# Designing a minibinder against TusB

The target is the sulfurtransferase complex subunit TusB from Oceanospirillaceae: MSLHTLNKAPSGSSAIQDCLSALQAGDALLLIEDGVYAALDAYSPLFQHAESLAVDCYVLSADTDARGLSTLNPLFKAATYSTFVELSCQHHPVVSWA

The starting binder has 92 residues: SLEELIEAIESFYKAKAVLSALKKMYKKIVEDPDKSDEEKKEIVRSNRKAVFDFIFRRVSRNIPVTKEEKKKAEKYFDKEMKELFEKVKKNN

Folding the sequences together gives this model.
């Protein structure tokens, strides 16, 4: 059961599609850096499969705050740095999609 | 510089909320009756690598460091986290 981190925006890279294709039931997904743009409502259709797998989805609040994002797809739970530490102990390996 | 990288690493893991989460998770690992000592050590090692890589990716855009400096900083972090785990283990 892996923790997936994604740090690329959907418009600038294929990383999001690779990440979403790799998700399995019991995995967690954390959006960080520019990856937090994937949590905008415009991109919500991309996450239908992740929802069907019941993947636990998070978005790092430090990165959404830095980018001024405030209204996001409710699939994504706000995460702090301490949330990342907890997830990285609960899920291994941690896979980075950059 | 190495000094800047060490400072950034310390700022991350010594923050009250992050340190508390590390201690909490290490305690859960120590207390897990379903895992061998070898499995617990591997989970902790894997976590140290994941946390260091996360910190490094975030700071390396703004802090120029050499490959040697990265290795030294990772060694520093490994030592600090091993000590933290042993403290948690000793207190249980």

The site centres on a target helix bearing Tyr81, Ser82, Phe84, Val85, Glu86, Ser88, Cys89 and Gln90. Nearby lie the target's Ile32, Glu33, Asp63, His92 and Val94. The binder approaches mainly with its second and third helices.

All structures and outcomes here are predictions from a model, and none has been verified by experiment. Each round alters the running best and is compared with it. Replaced residues belong to the binder, and the partners they touch belong to the target.

## Round 1

We change phenylalanine 12 to methionine, alanine 17 to glutamate and valine 18 to isoleucine. Phe12, in the first helix, rests against Tyr81 and Val85. In the second helix, Ala17 grazes Ser82 and Val18 meets Tyr81.

The set is predicted to weaken binding greatly. Ile18 still meets Tyr81 and Glu17 brushes it, but Met12 has no lasting partner. Losing the aromatic ring is a plausible cause.

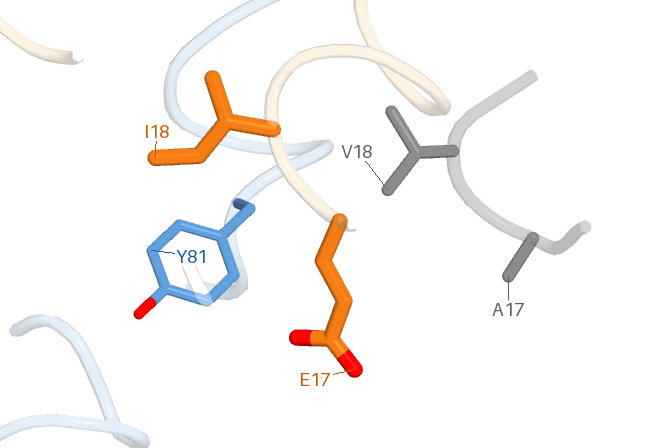
Alanine 17 to glutamate and valine 18 to isoleucine near Tyr81, with the old binder laid onto the new pose, old side chains gray, new ones orange and target residues blue. Here and below, any dashes link polar atoms that lie close in one sampled model; only those that persist from model to model count as bonds in the text.

## Round 2

Alanine 17, beside Ser82, goes to asparagine, and phenylalanine 54 to tryptophan. Phe54, in the third helix, sits among Ile32, Tyr81 and Phe84.

This pair is expected to hurt badly. The model cannot place the binder reliably, so there are no contacts to interpret. Tryptophan may be too bulky for the pocket.

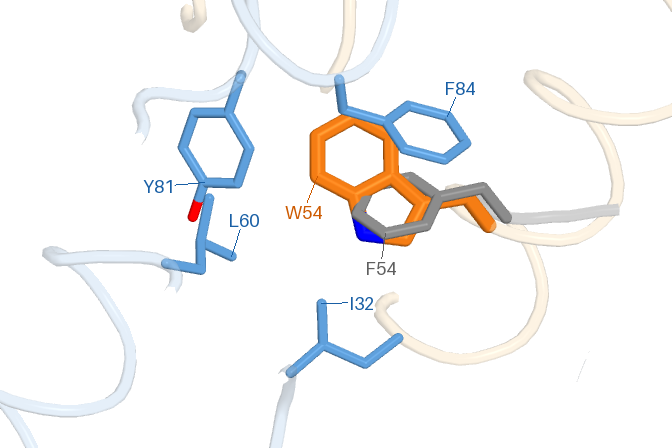
Phenylalanine 54 to tryptophan, with Ile32, Leu60, Tyr81 and Phe84.

## Round 3

The replacements are lysine 24 to leucine, isoleucine 43 to alanine and alanine 50 to arginine. Lys24 forms a salt bridge with Glu86, while on the third helix Ile43 touches His92 and Ala50 touches Val94.

Binding is predicted to be severely impaired, and the binder's position becomes uncertain. Removing a charge pair, shrinking a nonpolar contact or crowding Val94 could each contribute.

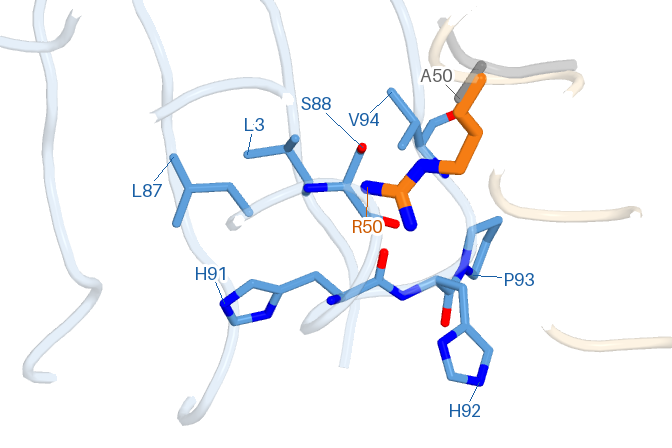
Alanine 50 to arginine near Ser88, His92 and Val94, with the variant laid onto the earlier pose.

## Round 4

Along the third helix, we change serine 46 to glutamine, arginine 58 to serine and arginine 61 to asparagine. Ser46 grazes His92, and Arg61 grazes Glu33. Arg58 pairs with Asp63 and lies against Tyr81, to which it hydrogen-bonds.

The combination is predicted to be very harmful. Gln46 gains a hydrogen bond to His92, but Ser58 only brushes Glu33 and Asn61 has no stable contact. Leaving Asp63 without a partner probably outweighs the gain.

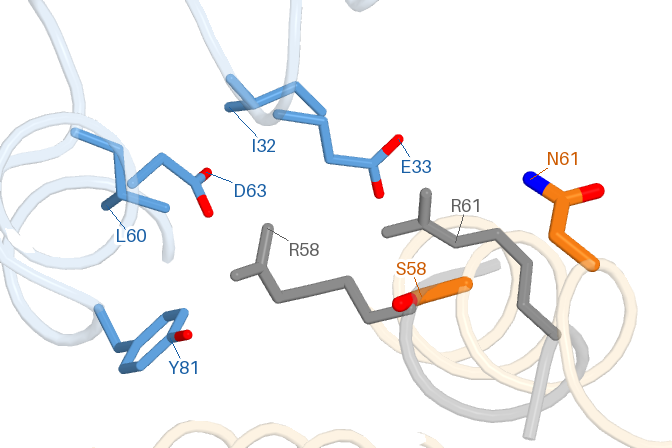
Arginine 58 to serine and arginine 61 to asparagine, with Glu33, Asp63 and Tyr81.

## Round 5

Next come phenylalanine 12 to leucine, phenylalanine 54 to methionine and arginine 61 to histidine. Both rings touch Tyr81, and Arg61 lies at the edge, by Glu33.

These are expected to hurt considerably. Met54 keeps the same neighbours and His61 still skims Glu33, but Leu12 hardly reaches Tyr81. Flat rings may fit here better than flexible or branched chains.

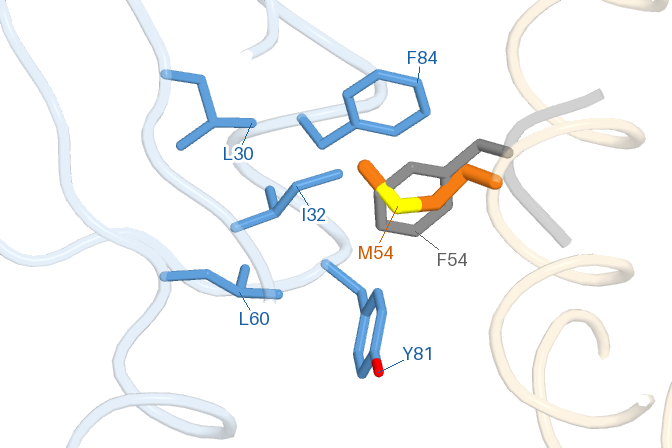
Phenylalanine 54 to methionine among Ile32, Tyr81 and Phe84.

## Round 6

We try alanine 21 to methionine and arginine 58 to lysine. Ala21, in the second helix, lies against Ser82 and Val85, and Arg58 links Asp63 and Tyr81.

Together they are predicted to weaken binding sharply, and no dependable placement emerges. Methionine may push the helices apart, while lysine keeps the charge but lacks arginine's broad hydrogen-bonding group.

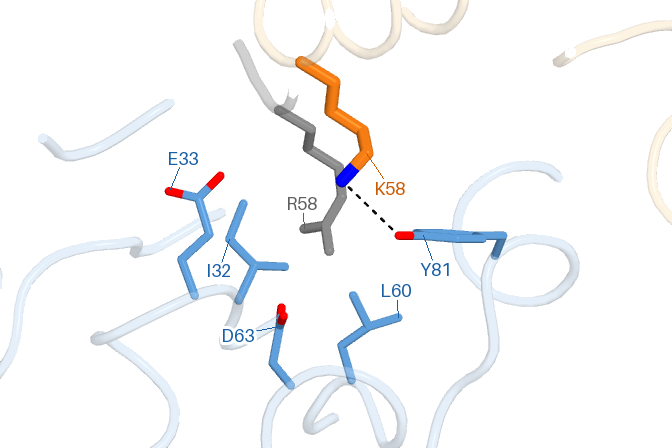
Arginine 58 to lysine, with Glu33, Asp63 and Tyr81.

## Round 7

This round takes phenylalanine 12 to aspartate, phenylalanine 54 to isoleucine and arginine 58 to aspartate. All three original side chains contact Tyr81.

A large impairment of binding is predicted, with the arrangement of the complex unresolved. Tyr81 loses both neighbouring rings, and Asp58 would probably be repelled by Glu33 and Asp63.

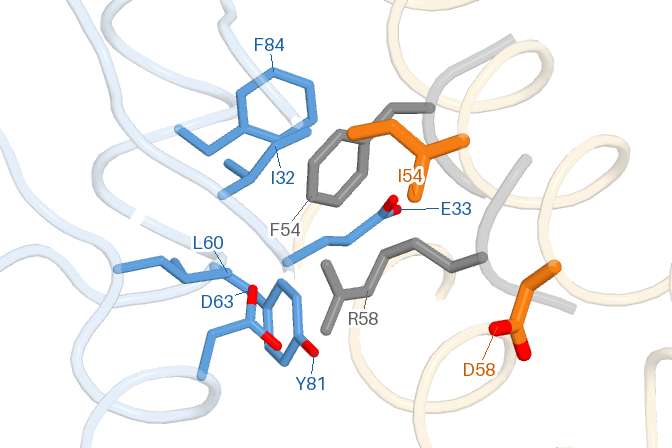
Phenylalanine 54 to isoleucine and arginine 58 to aspartate, with Glu33, Asp63, Tyr81 and Phe84.

## Round 8

We change lysine 24 to arginine, asparagine 47 to threonine and asparagine 62 to serine. Lys24 pairs with Glu86. Asn47, in the third helix, hydrogen-bonds to Ser88 and touches Cys89, while Asn62 has no regular partner.

The set is predicted to improve binding and becomes the running best. Arg24 retains the salt bridge, and Ser62 stays off the target. Thr47 hydrogen-bonds to the backbone of Ser88 and nestles against Ser88 and Cys89. Its hydroxyl and methyl may suit this partly polar patch, though its share of the gain is not isolated.

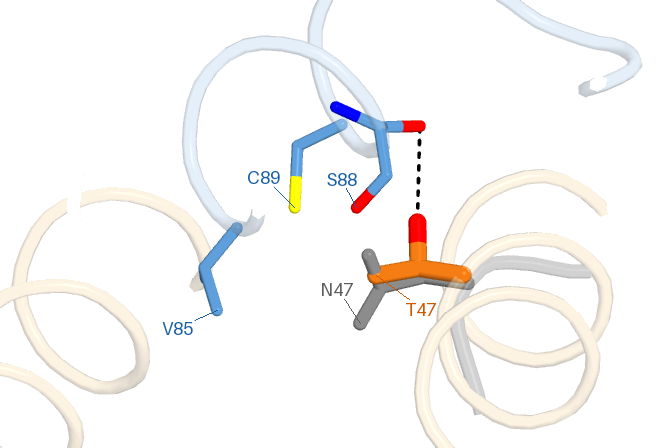
Asparagine 47 to threonine, with Val85, Ser88 and Cys89.

## Round 9

Alanine 21, against Ser82 and Val85, goes to isoleucine. Isoleucine 43, against His92, goes to lysine.

The pair is expected to hurt greatly, and the model settles on no trustworthy complex. As in round 6, a larger residue at 21 may not fit, although Lys43 could also be responsible.

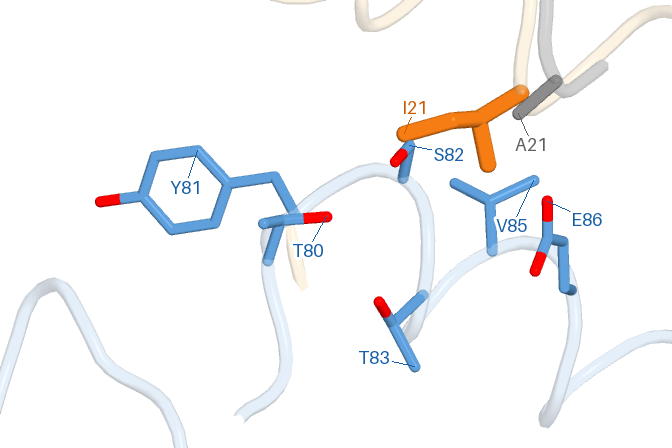
Alanine 21 to isoleucine near Ser82 and Val85, with the variant laid onto the earlier pose.

## Round 10

On the third helix, we try isoleucine 43 to phenylalanine, alanine 50 to lysine and arginine 57 to methionine. The originals touch His92, touch Val94 and hydrogen-bond to Ser96, respectively.

This is predicted to be highly harmful, again without a reliable placement. As in round 3, a long, charged chain at 50 may be a poor match for nonpolar Val94.

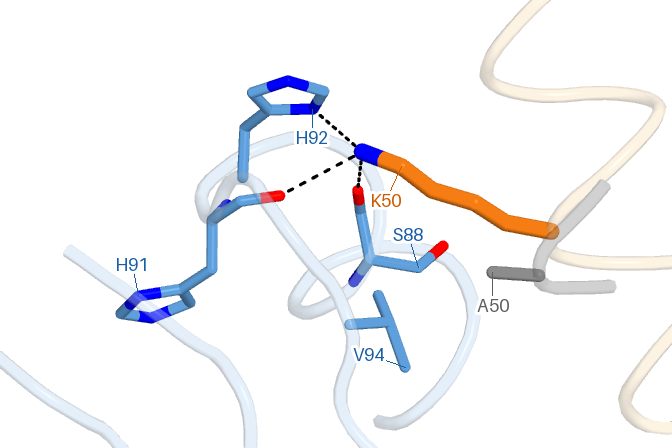
Alanine 50 to lysine, with Ser88, His92 and Val94.

## Round 11

The replacements are phenylalanine 12 to serine, methionine 25 to tyrosine and arginine 58 to tyrosine. Phe12 and Arg58 contact Tyr81, and Arg58 also pairs with Asp63. Met25, in the second helix, spans Glu86, Cys89 and Gln90.

Binding is predicted to weaken substantially. Tyr25 hydrogen-bonds to Glu86, but the binder's Arg24 loses its salt bridge there. Ser12 falls out of contact and Tyr58 merely skims Glu33, so the losses around Tyr81 and Asp63 may dominate.

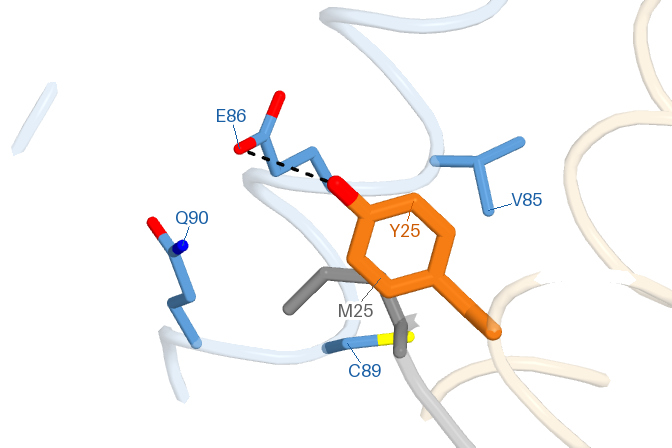
Methionine 25 to tyrosine, with Val85, Glu86, Cys89 and Gln90.

## Round 12

We change valine 51 to alanine, phenylalanine 54 to histidine and arginine 58 to leucine. Val51 and Phe54 both touch Phe84, and Arg58 reaches Asp63 and Tyr81.

The trio is expected to hurt severely, leaving the binder's position in doubt. Smaller or more polar residues probably underfill the pocket by Phe84, and nothing new is evident to partner Asp63.

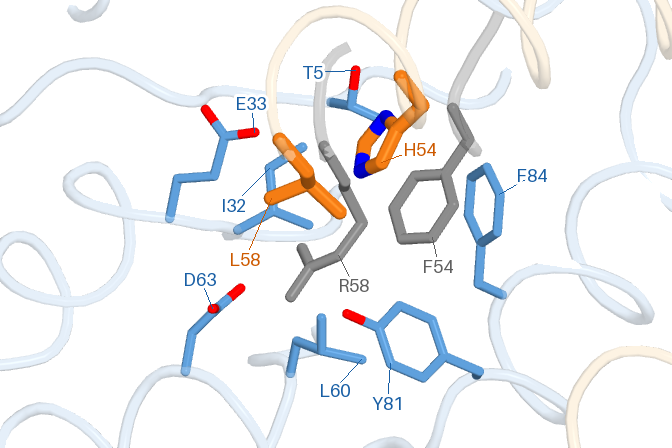
Phenylalanine 54 to histidine and arginine 58 to leucine, with Ile32, Asp63, Tyr81 and Phe84.

## Round 13

Alanine 17 goes to glutamate and serine 46 to asparagine. The originals make only glancing contact, with Ser82 and His92 respectively.

This pair is predicted to be helpful and is carried forward. Asn46 lies against His92 and hydrogen-bonds to it, although the binder's Ile43 loses that contact. Glu17 brushes Thr80 and Ser82. Longer polar chains may suit these edges, and Glu17 now seems an unlikely cause of the loss in round 1.

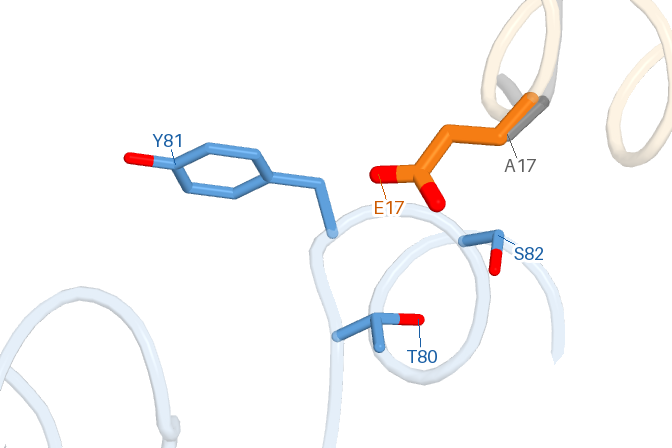
Alanine 17 to glutamate, with Thr80, Tyr81 and Ser82.

## Round 14

We try phenylalanine 12 to glutamate and methionine 25 to valine. Phe12 rests on Tyr81, and Met25 stretches across Glu86, Cys89 and Gln90.

The changes are predicted to impair binding. Glu12 scarcely meets Tyr81, and Val25 gains Val85 but misses Gln90. The binder's Thr47 also loses its hold on Ser88. Reduced coverage at both ends of the target helix is a likely explanation.

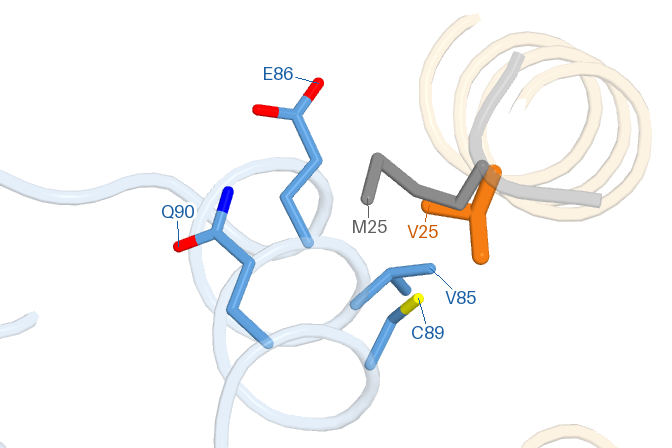
Methionine 25 to valine, with Val85, Glu86, Cys89 and Gln90.

## Round 15

Here we change valine 18 to isoleucine, phenylalanine 54 to tyrosine and arginine 58 to methionine. Val18 now only grazes Tyr81, Ser82 and Val85. Phe54 sits among Ile32, Tyr81 and Phe84, while Arg58 pairs with Glu33 and Asp63 and hydrogen-bonds to Tyr81.

The set is predicted to strengthen binding and becomes the running best. Ile18 settles against Tyr81, and Met58 against Glu33. Tyr54 keeps the old ring contacts, adds Glu33 and Leu60, and hydrogen-bonds to Asp63. Its hydroxyl plausibly takes over from arginine as the partner of Asp63, which could explain why Arg58 can be given up here.

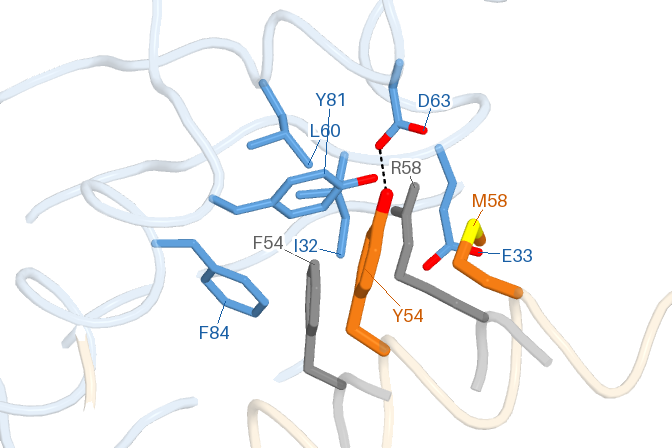
Phenylalanine 54 to tyrosine and arginine 58 to methionine, with Glu33, Leu60, Asp63 and Tyr81.

## Round 16

The replacements are alanine 21 to glycine, methionine 25 to valine and tyrosine 54 to phenylalanine. Ala21 touches Ser82 and Val85, Met25 extends to Gln90, and Tyr54 hydrogen-bonds to Asp63.

These are expected to hurt a great deal. Gly21 makes only faint contact, Val25 falls short of Gln90, and Phe54 loses Glu33, Leu60 and Asp63. The missing hydroxyl probably matters, though glycine may also destabilize the binder's helix.

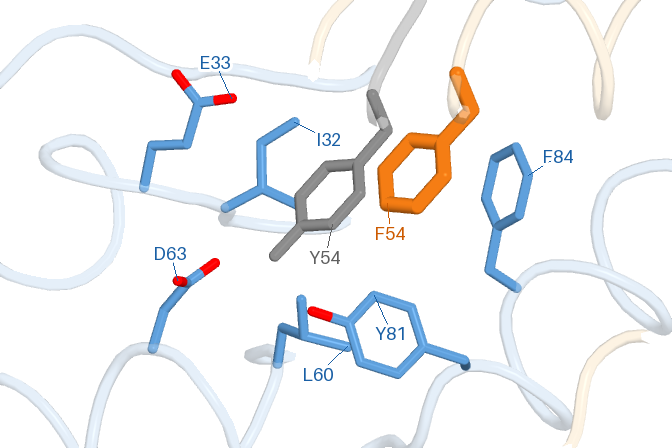
Tyrosine 54 to phenylalanine, with Glu33, Leu60, Asp63 and Phe84.

## Round 17

On the second helix, we take arginine 24 to glutamate and isoleucine 29 to glutamine. Arg24 hydrogen-bonds to Ser82 and pairs with Glu86, and Ile29 touches Cys89.

The pair is predicted to weaken binding markedly. Gln29 still meets Cys89, but Glu24 has no lasting contact. The binder's Lys28 picks up Glu86, apparently too little to offset the reversed charge.

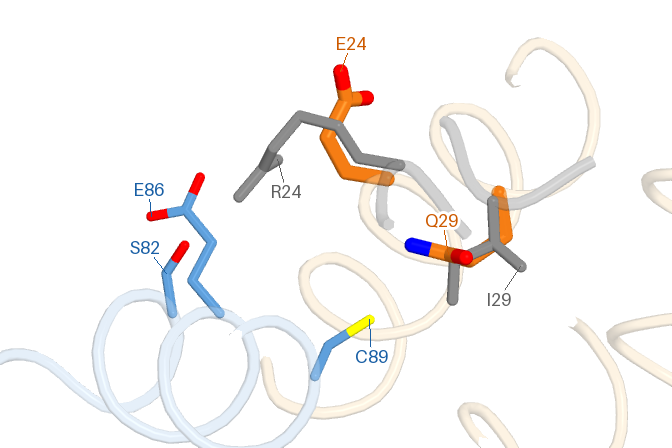
Arginine 24 to glutamate and isoleucine 29 to glutamine, with Ser82, Glu86 and Cys89.

## What the target wants

The best design comes from round 15 and carries the replacements of rounds 8, 13 and 15. It is predicted to bind far better than the start, with a confidently modelled interface.

Its sequence is: SLEELIEAIESFYKAKEILSALKRMYKKIVEDPDKSDEEKKEIVRNTRKAVFDYIFRMVSRSIPVTKEEKKKAEKYFDKEMKELFEKVKKNN

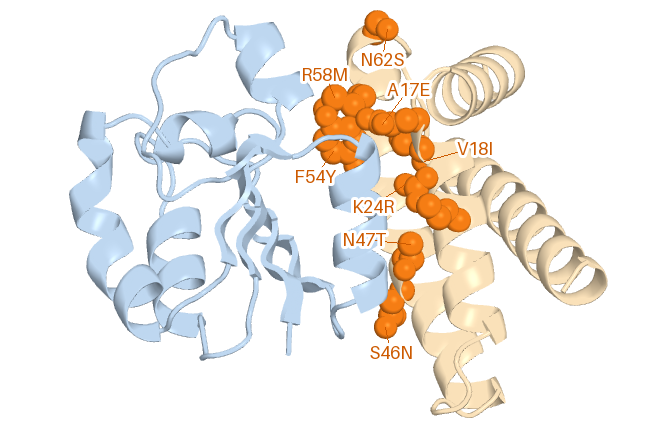
The final complex, with the target pale blue, the binder pale orange and side chains that differ from the start as orange spheres.

Because replacements came in groups, single-position preferences are inferences. The predictions favor nonpolar cover for the target's Tyr81, Phe84 and Val85, supplied by the binder's Phe12, Ile18, Leu22 and Tyr54. The target's Asp63 appears to want a hydrogen-bond donor, either Arg58 or, in the best design, Tyr54 accompanied by Met58.

Along the binder's second helix, the predictions favor alanine at 21, a positive charge at 24 for Glu86, and methionine at 25 to reach Cys89 and Gln90. On the third, they favor isoleucine at 43 and asparagine at 46 by His92, threonine at 47 against Ser88, and alanine at 50 against Val94. At the rim, the binder's Glu17 hydrogen-bonds to Thr80, and its Arg57 pairs with Glu33.

The predictions argue against losing the ring at 12, placing bulk at 21 or 50, using residues other than tyrosine or phenylalanine at 54, leaving Asp63 unpartnered, and setting acidic side chains opposite the target's own.